Side-chain swaps in an antibody Fv modelled against a bacterial response regulator

The starting design was an antibody Fv that sat across two helical stretches of its target and the short loop between them, with the heavy chain supplying most of the contacts. The target was a response regulator transcription factor from Pseudomonadota, possibly a single domain of it. No affinity was measured, and every structure and outcome described here is a computed prediction. Residues are numbered sequentially along each chain, not by an antibody scheme.

Target sequence: MQGDTGPAETGAHEEAPSLLSPREKEVLALITKGFTTVEVARMLDLSHFTVRTFVRRIYSKLEVTSKAEAIYEARTLGLLNS

Starting design: VH: EVQLQQSGPELVQPGASVKISCKTSGYDFDDYRVHWVKQSHGKSLEWIGGIDVLNDEISYKQSFKDKATLTVDKSSSTAYMELNSLTSEDSAVYYCATNKFKYWGQGTLVTVSA VL: DILLTQSPAILSVSPGERVSFSCRASQSVSIFLHWFQQRINGSPRLLIEYASNLASGIPSRFSGSGSGTDFTLTINSVESEDIADYYCQQSFNIPTTFGSGTKLEIK

The predicted pose of the binder on its target:
Amino acid sequence: MQGDTGPAETGAHEEAPSLLSPREKEVLALITKGFTTVEVARMLDLSHFTVRTFVRRIYSKLEVTSKAEAIYEARTLGLLNS
Amino acid sequence: EVQLQQSGPELVQPGASVKISCKTSGYDFDDYRVHWVKQSHGKSLEWIGGIDVLNDEISYKQSFKDKATLTVDKSSSTAYMELNSLTSEDSAVYYCATNKFKYWGQGTLVTVSA
Amino acid sequence: DILLTQSPAILSVSPGERVSFSCRASQSVSIFLHWFQQRINGSPRLLIEYASNLASGIPSRFSGSGSGTDFTLTINSVESEDIADYYCQQSFNIPTTFGSGTKLEIK
Repeated sequence: MQGDTGPAETGAHEEAPSLLSPREKEVLALITKGFTTVEVARMLDLSHFTVRTFVRRIYSKLEVTSKAEAIYEARTLGLLNS
Repeated sequence: EVQLQQSGPELVQPGASVKISCKTSGYDFDDYRVHWVKQSHGKSLEWIGGIDVLNDEISYKQSFKDKATLTVDKSSSTAYMELNSLTSEDSAVYYCATNKFKYWGQGTLVTVSA
Repeated sequence: DILLTQSPAILSVSPGERVSFSCRASQSVSIFLHWFQQRINGSPRLLIEYASNLASGIPSRFSGSGSGTDFTLTINSVESEDIADYYCQQSFNIPTTFGSGTKLEIK
């Protein structure tokens, strides 16, 4: 009954902000391309330690424990550029 | 929109200290390193140091490690640089910058009177 | 520390001319070389990142090329608002360093 809102377009009404921040998406994208955390640090102008902290936050937000899981979950959620 | 607003110009005596602020807005303060850069009158740009806001991790150019102290206040999204034991050689414009130097503050002129 | 040597120190050209700025690194910086414009009394403005990538909002008359130790910034048709100092910067190693600069003058 209350679900019939058919005409509303969803593109301009994205619900909550993305699960990952813009920086977190940037880190994830580089990691999924196979860059090491040291390489990511150089590319994004961060310390190696800070990149590792970002990776931990990303995994926590995606509720995963490995890179393979993170890639799969991110693709499922539309967080990676295909 | 991303903005970096620096504190106003300083006229100080030799031996004094000055603390420059860089208030940020329009982005997540944790996301990017904040850099500080010195530009003496008519000279090129010289990197002083940077702070990874997420971890409070600081790196300094060696020549500035005893001159500058970098801090942040996450509650106000503000980065600070304190310069100590000022001499006439410290007279310069000082910039903050973030996101790989994509965004810059307007600069803070520090003049150390003889 | 990686030294960035820019040449020439001053370029003086007429409006509409093509101009090129040179930056040479004392050791390879791969593609981690970036270009900035600084107008009088202004803050530096990012033009090119990673040797050849045009930054957001920068006119297409600006382009960059090079890798390793030799880099070039090009303005394919100089306009009067391009009067400024131009700096290269490397982000390959800490400390990050800036070049000595090239002043562009318009006749």

Heavy Arg33 and His35 held target Asp45 in that loop, while heavy CDR-H2 lay along the target from Leu46 to Arg57. Heavy Asp31 reached target Ser21 and Arg23, and aromatic residues of the light chain met target Arg42 and Met43. Each variant was made from, and compared with, the best design so far, called the baseline.

The first variant changed heavy Asp52 to Val and light Phe32 to Thr. The aspartate had hydrogen-bonded to target Ser47 and Thr50, and the phenylalanine had packed against target Arg42 and Met43. The variant scored far below the baseline and had no reliable pose. Valine cannot accept hydrogen bonds through its side chain and threonine offers less surface than a ring, so either swap could have been responsible.

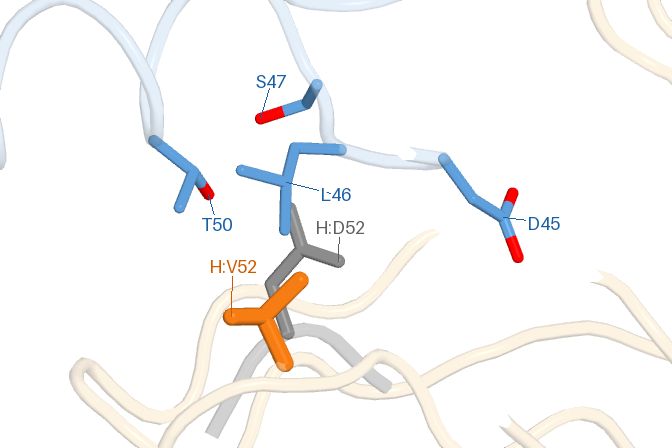
Heavy Asp52 to Val near target Asp45, Leu46, Ser47 and Thr50, with the old side chain in gray, the new one in orange and target residues in blue. These views use one predicted model apiece and draw its polar contacts as dashes; the text goes by what most predictions agree on, which may be fewer bonds.

The second variant combined heavy Tyr32 to Ile and Lys100 to Arg with light Phe92 to Trp and Thr96 to Arg. On the target, the tyrosine had touched Arg23, the lysine Leu44 and Asp45, and the phenylalanine Arg42, while the threonine had no lasting contact. Predicted affinity rose, and all four swaps entered the baseline. Light Arg96 formed a salt bridge with target Asp45, and heavy Arg100 formed one with target Glu26, despite lying near the like charge of Arg23. Light Trp92 kept the old contacts, heavy Ile32 only grazed target Leu46, and heavy Asn99 gained hydrogen bonds to target Arg23 and the Leu44 backbone. Better pairing with the target's acids may have outweighed a few lost contacts, though no swap was isolated.

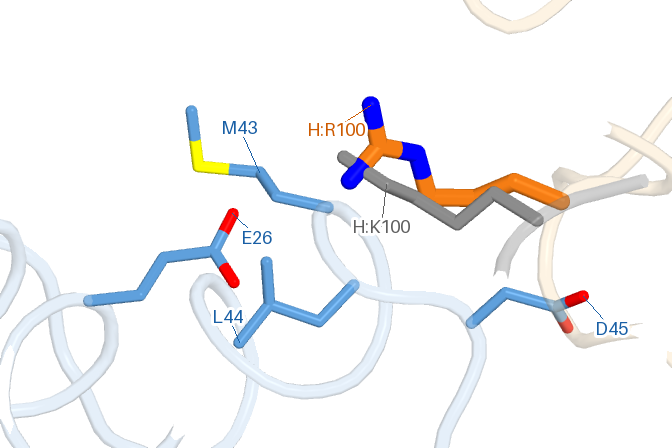
Heavy Lys100 to Arg beside target Glu26, Met43, Leu44 and Asp45.

Next, heavy Asp31, which lay against target Arg23, was changed to Thr, and heavy Asp52, the partner of target Ser47 and Thr50, to Glu. This variant ranked lower. Glu52 preserved the hydrogen bonds, and Thr31 packed on target Arg23 and Phe54 but lost the backbone hydrogen bond to Arg23. Removing an acid beside that arginine, or fitting a longer one at position 52, may have been the cost.

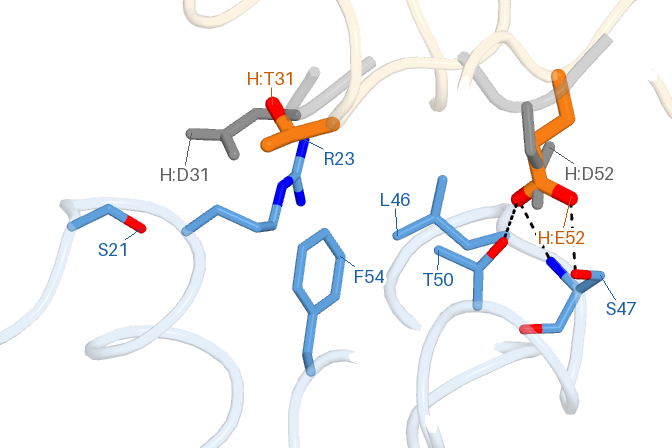
Heavy Asp52 to Glu and Asp31 to Thr among target Ser21, Arg23, Leu46, Ser47, Thr50 and Phe54.

Heavy Asp52 to Glu recurred alongside heavy Tyr27 to Ile, heavy Arg33 to Tyr and light Tyr50 to Phe. Heavy Tyr27 had brushed target Arg23, heavy Arg33 had formed a salt bridge with target Asp45, and light Tyr50 had hydrogen-bonded to the backbone of target Met43. The result was far inferior by the score, and its placement was uncertain. Losing the arginine's charge and the light tyrosine's hydroxyl were both plausible causes.

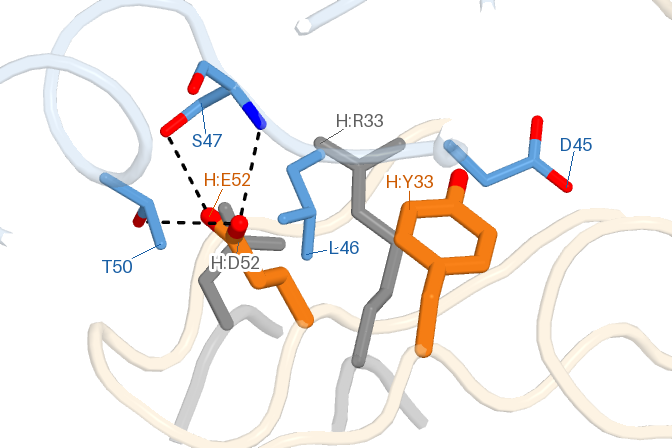
Heavy Asp52 to Glu and Arg33 to Tyr with target Asp45, Leu46, Ser47 and Thr50.

The fifth variant swapped heavy Glu57 to Tyr and heavy Arg100 to Glu. The glutamate had rested on target Ser47 and Phe49, and the arginine had engaged target Glu26, Leu44 and Asp45. Predicted affinity fell sharply, with no dependable pose to inspect. An acid at position 100 would have faced two target acids, making repulsion a likely contributor, although the bulky tyrosine could not be excluded.

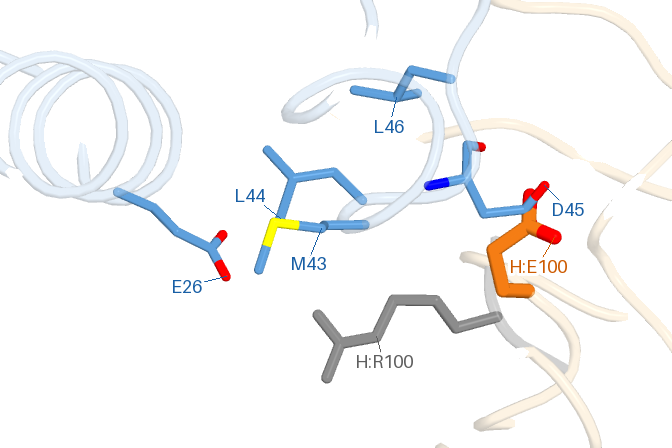
Heavy Arg100 to Glu, with the variant laid onto the earlier pose, near target Glu26, Met43, Leu44, Asp45 and Leu46.

Two swaps in CDR-H2 followed, heavy Asn55 to Asp and Glu57 to Val. Both old residues had touched target Phe49; the asparagine had also hydrogen-bonded to target Thr50, and the glutamate had leaned on Ser47. The pair scored above the baseline and was carried forward. Asp55 hydrogen-bonded to both target Thr50 and Thr53, and Val57 packed on Phe49. A carboxylate probably suited the two threonine hydroxyls, and a small hydrophobic group the aromatic ring, but their shares could not be separated.

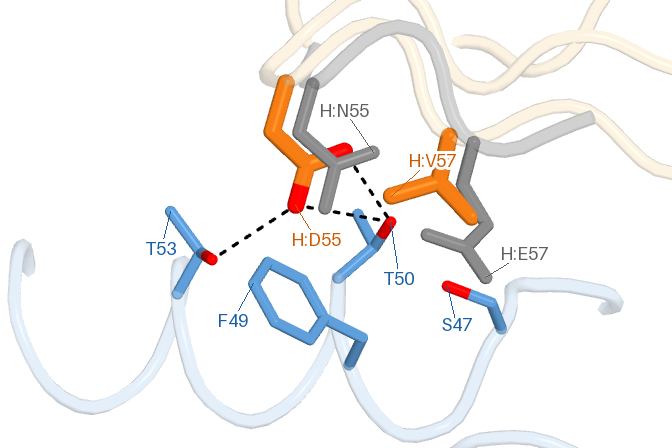
Heavy Asn55 to Asp and Glu57 to Val against target Ser47, Phe49, Thr50 and Thr53.

In the seventh variant, heavy Asp30 to Ala accompanied heavy Arg100 to Gly. In this baseline the aspartate had formed a salt bridge with target Arg57, and the arginine had packed on target Leu44 and Asp45. The variant ranked much lower. Ala30 made no lasting contact, Gly100 kept only a backbone hydrogen bond to target Asp45, and neighbouring heavy Asn99 lost its bonds to target Arg23 and Leu44. Glycine may have loosened CDR-H3, adding to the loss of the salt bridge.

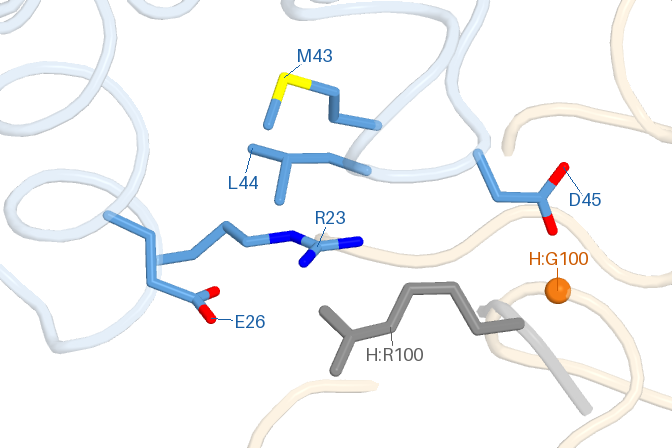
Heavy Arg100 to Gly with target Arg23, Glu26, Met43, Leu44 and Asp45.

Heavy Asp31 to Tyr was then paired with heavy Asn99 to Gly. The aspartate had hydrogen-bonded to target Ser21 and Arg23, and the asparagine to target Arg23 and the backbone of Leu44 and Asp45. Together the swaps were expected to reduce affinity greatly. Tyr31 lay against target Arg23, Glu24 and Phe54 without hydrogen bonding, and Gly99 had no consistent contact. Added aromatic packing apparently could not replace the polar network.

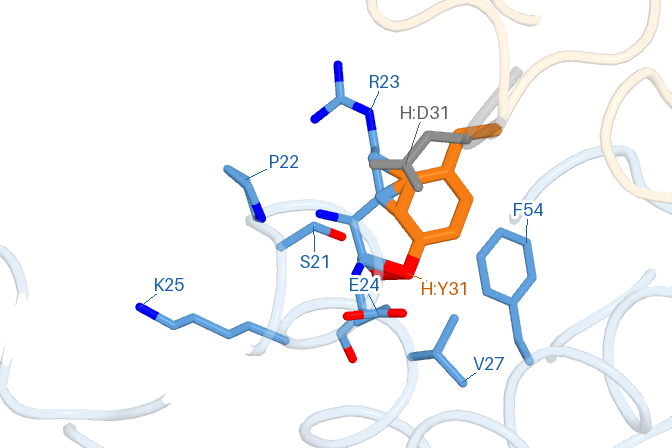
Heavy Asp31 to Tyr beside target Ser21 to Lys25, Val27 and Phe54.

The ninth variant changed heavy Tyr27 to Phe and heavy Asp55 to Lys. Tyr27 had by then acquired a hydrogen bond to target Arg23, while Asp55 bonded to target Thr50 and Thr53. It scored well below the baseline. Phe27 no longer held the target, and Lys55 packed on target Phe49 and Thr53 without hydrogen bonds. A long cation was probably a poor substitute for a short acceptor, though heavy Asp31 also lost bonds elsewhere.

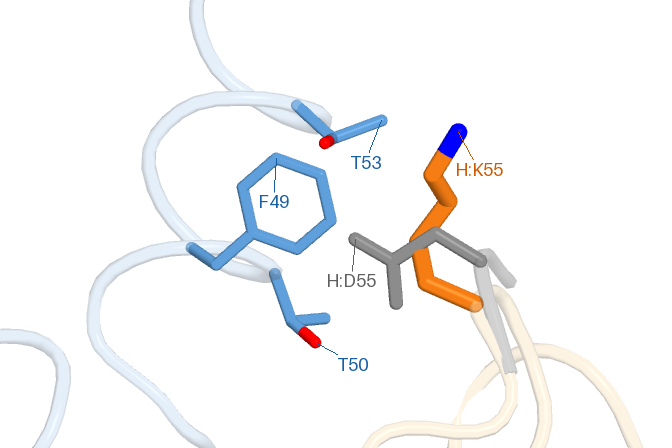
Heavy Asp55 to Lys next to target Phe49, Thr50 and Thr53.

Another variant took heavy Arg33 to Tyr and heavy Asp55 to Gln, replacing the salt-bridge partner of target Asp45 and the acceptor for target Thr50 and Thr53. Predicted affinity dropped steeply, and the complex could not be placed with confidence. This repeated the earlier result with Tyr33, suggesting that the positive charge mattered, though again the swap had company.

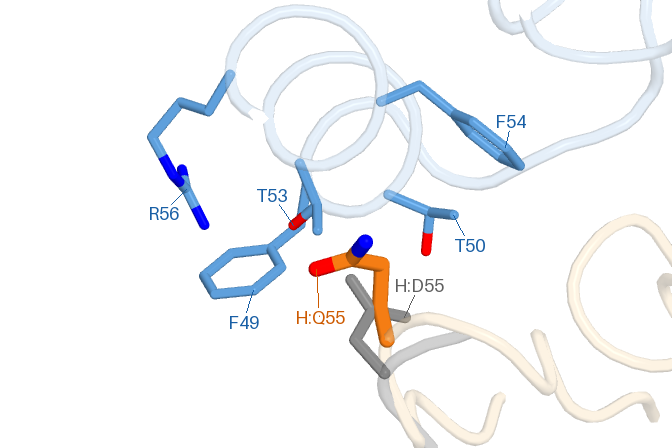
Heavy Asp55 to Gln, with the variant laid onto the earlier pose, near target Phe49, Thr50, Thr53, Phe54 and Arg56.

The eleventh variant carried heavy Asp30 to Glu, Arg33 to Asn and Asp52 to Thr, plus light Phe32 to Trp. On the target, the old residues had respectively engaged Arg57, Asp45, the Ser47 and Thr50 pair, and the Arg42 and Met43 pair. It ranked far lower and yielded no trustworthy pose. Neutral polar residues may have been inadequate at heavy positions 33 and 52, but four swaps left the cause open.

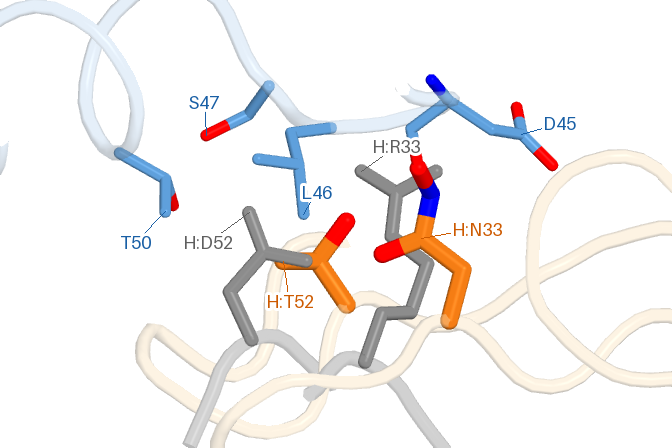
Heavy Arg33 to Asn and Asp52 to Thr with target Asp45, Leu46, Ser47 and Thr50.

Heavy Asp30 to Met, Leu54 to Ile, Asp55 to Thr and Asn99 to His came next. The aspartates had bonded to target Arg57 and the two threonines, the leucine had spanned target Thr50, Thr53, Phe54 and Arg57, and the asparagine had linked target Arg23 to the loop backbone. The combination was inferior by the score. Met30 merely grazed target Phe54, Ile54 packed only on Phe54 and Arg57, Thr55 hydrogen-bonded only to Thr50, and His99 kept the Arg23 bond but not the backbone ones. Several partial losses probably added up.

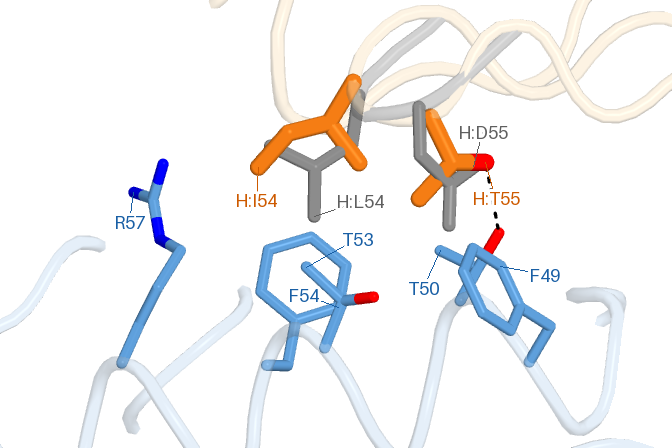
Heavy Asp55 to Thr and Leu54 to Ile, with the old binder laid onto the new pose, beside target Phe49, Thr50, Thr53, Phe54 and Arg57.

The thirteenth variant joined heavy Asp31 to Thr, Asp52 to Val and Val57 to Ile with light Ser91 to Lys. The aspartates had hydrogen-bonded around target Arg23 and Ser47, the valine had packed on target Phe49, and the serine had scarcely reached target Arg42. It scored far below the baseline, without a settled pose. As in the first variant, Val52 removed a carboxylate from among hydroxyl groups, a plausible but unisolated cause.

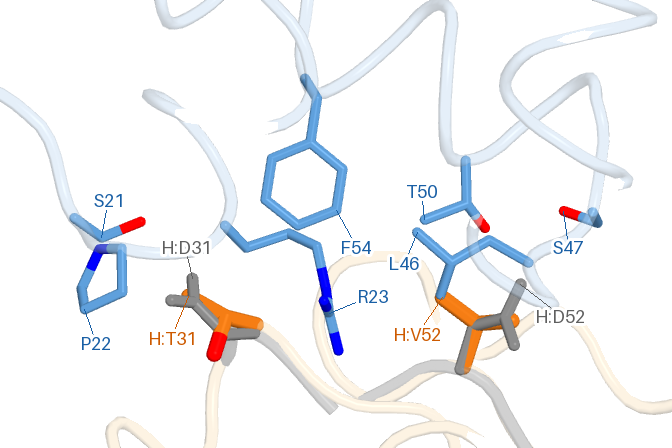
Heavy Asp31 to Thr and Asp52 to Val, with the variant laid onto the earlier pose, near target Ser21, Pro22, Arg23, Leu46, Ser47, Thr50 and Phe54.

Heavy Asp52 to Glu was then combined with heavy Asp55 to Ser. The two aspartates had shared target Thr50, the first also bonding to Ser47 and the second to Thr53. Predicted affinity fell by a wide margin. Glu52 again kept its hydrogen bonds, but Ser55 missed target Thr53, and both new residues, along with heavy Leu54, ceased to pack on Thr50. The fit around that threonine seemed sensitive to side-chain length.

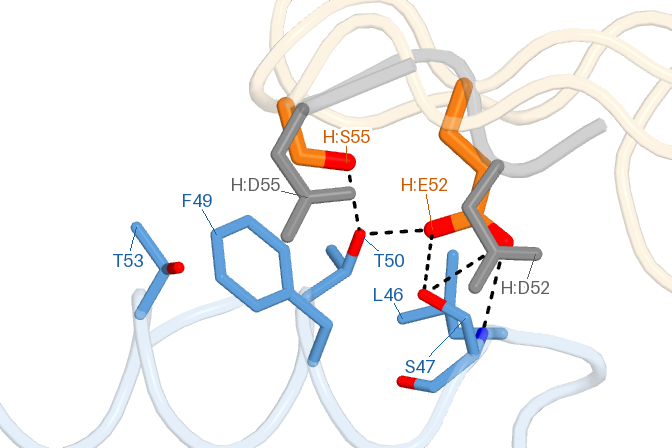
Heavy Asp52 to Glu and Asp55 to Ser with target Leu46, Ser47, Phe49, Thr50 and Thr53.

The fifteenth variant changed heavy Tyr27 to Val and light Ser91 to Gln. The tyrosine had hydrogen-bonded to target Arg23, and the serine had made only glancing contact with target Arg42. This design was superior by the score and became the baseline. Val27 had no lasting contact, whereas Gln91 hydrogen-bonded to the backbone of target Arg42 and packed on Asp45, where heavy Arg100 lost packing. The longer amide's reach was the likelier benefit, though it was not tested alone. The Tyr27 bond appeared dispensable, which pointed toward Lys55 as the problem in the ninth variant.

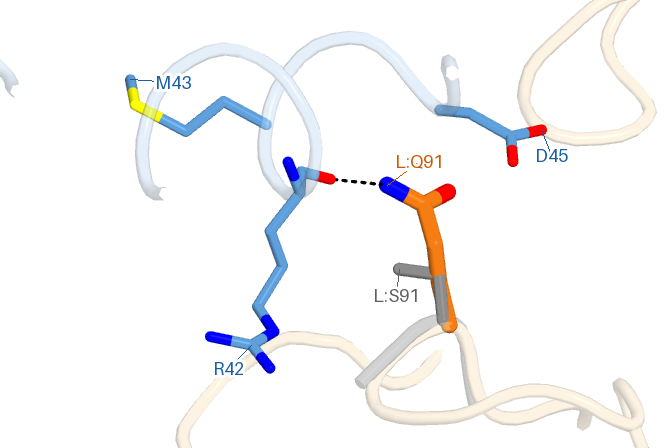
Light Ser91 to Gln beside target Arg42, Met43 and Asp45.

Heavy Asp30 to Val was paired with heavy Asp55 to Leu. Asp30 now only skimmed target Phe54 and Arg57, while Asp55 still bonded to target Thr50 and Thr53. The variant ranked lower. Val30 barely reached target Phe54, and Leu55 packed on Phe49 with no hydrogen bonds, suggesting that hydrophobic contact did not compensate for leaving the threonines.

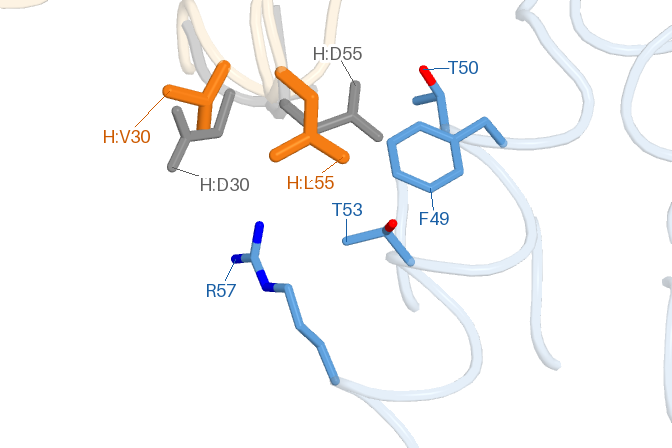
Heavy Asp55 to Leu and Asp30 to Val near target Phe49, Thr50, Thr53 and Arg57.

The best design overall was therefore the fifteenth variant, which scored far above the start and had a confidently predicted interface. It carried heavy Tyr27 to Val, Tyr32 to Ile, Asn55 to Asp, Glu57 to Val and Lys100 to Arg, with light Ser91 to Gln, Phe92 to Trp and Thr96 to Arg.

Final design: VH: EVQLQQSGPELVQPGASVKISCKTSGVDFDDIRVHWVKQSHGKSLEWIGGIDVLDDVISYKQSFKDKATLTVDKSSSTAYMELNSLTSEDSAVYYCATNRFKYWGQGTLVTVSA VL: DILLTQSPAILSVSPGERVSFSCRASQSVSIFLHWFQQRINGSPRLLIEYASNLASGIPSRFSGSGSGTDFTLTINSVESEDIADYYCQQQWNIPRTFGSGTKLEIK

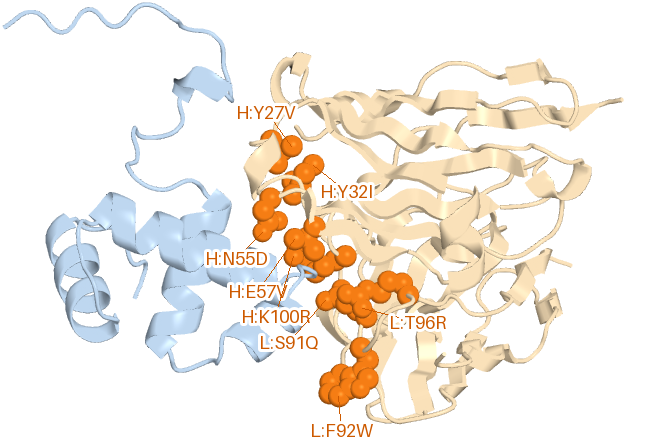
The whole final complex, with the target in pale blue, the binder in pale orange and side chains that differ from the start as orange spheres.

Although no swap was tested alone, the predictions favored a binder that surrounded target Asp45 with positive charge and hydrogen-bond donors, through heavy Arg33, His35 and light Arg96, with heavy Asn99 and Arg100 holding the loop's backbone. They favored short acids at heavy 52 and 55 for target Ser47, Thr50 and Thr53, and at heavy 31 for Ser21 and Arg23. Leucine at heavy 54 and valine at heavy 57 suited target Phe54 and Phe49, while aromatics at light 32, 50 and 92 and glutamine at light 91 suited Arg42 and Met43. On this evidence, the changes to avoid were removing the charge at heavy 33, lengthening or neutralizing the three aspartates, placing an acid at heavy 100, and putting glycine at heavy 99 or 100.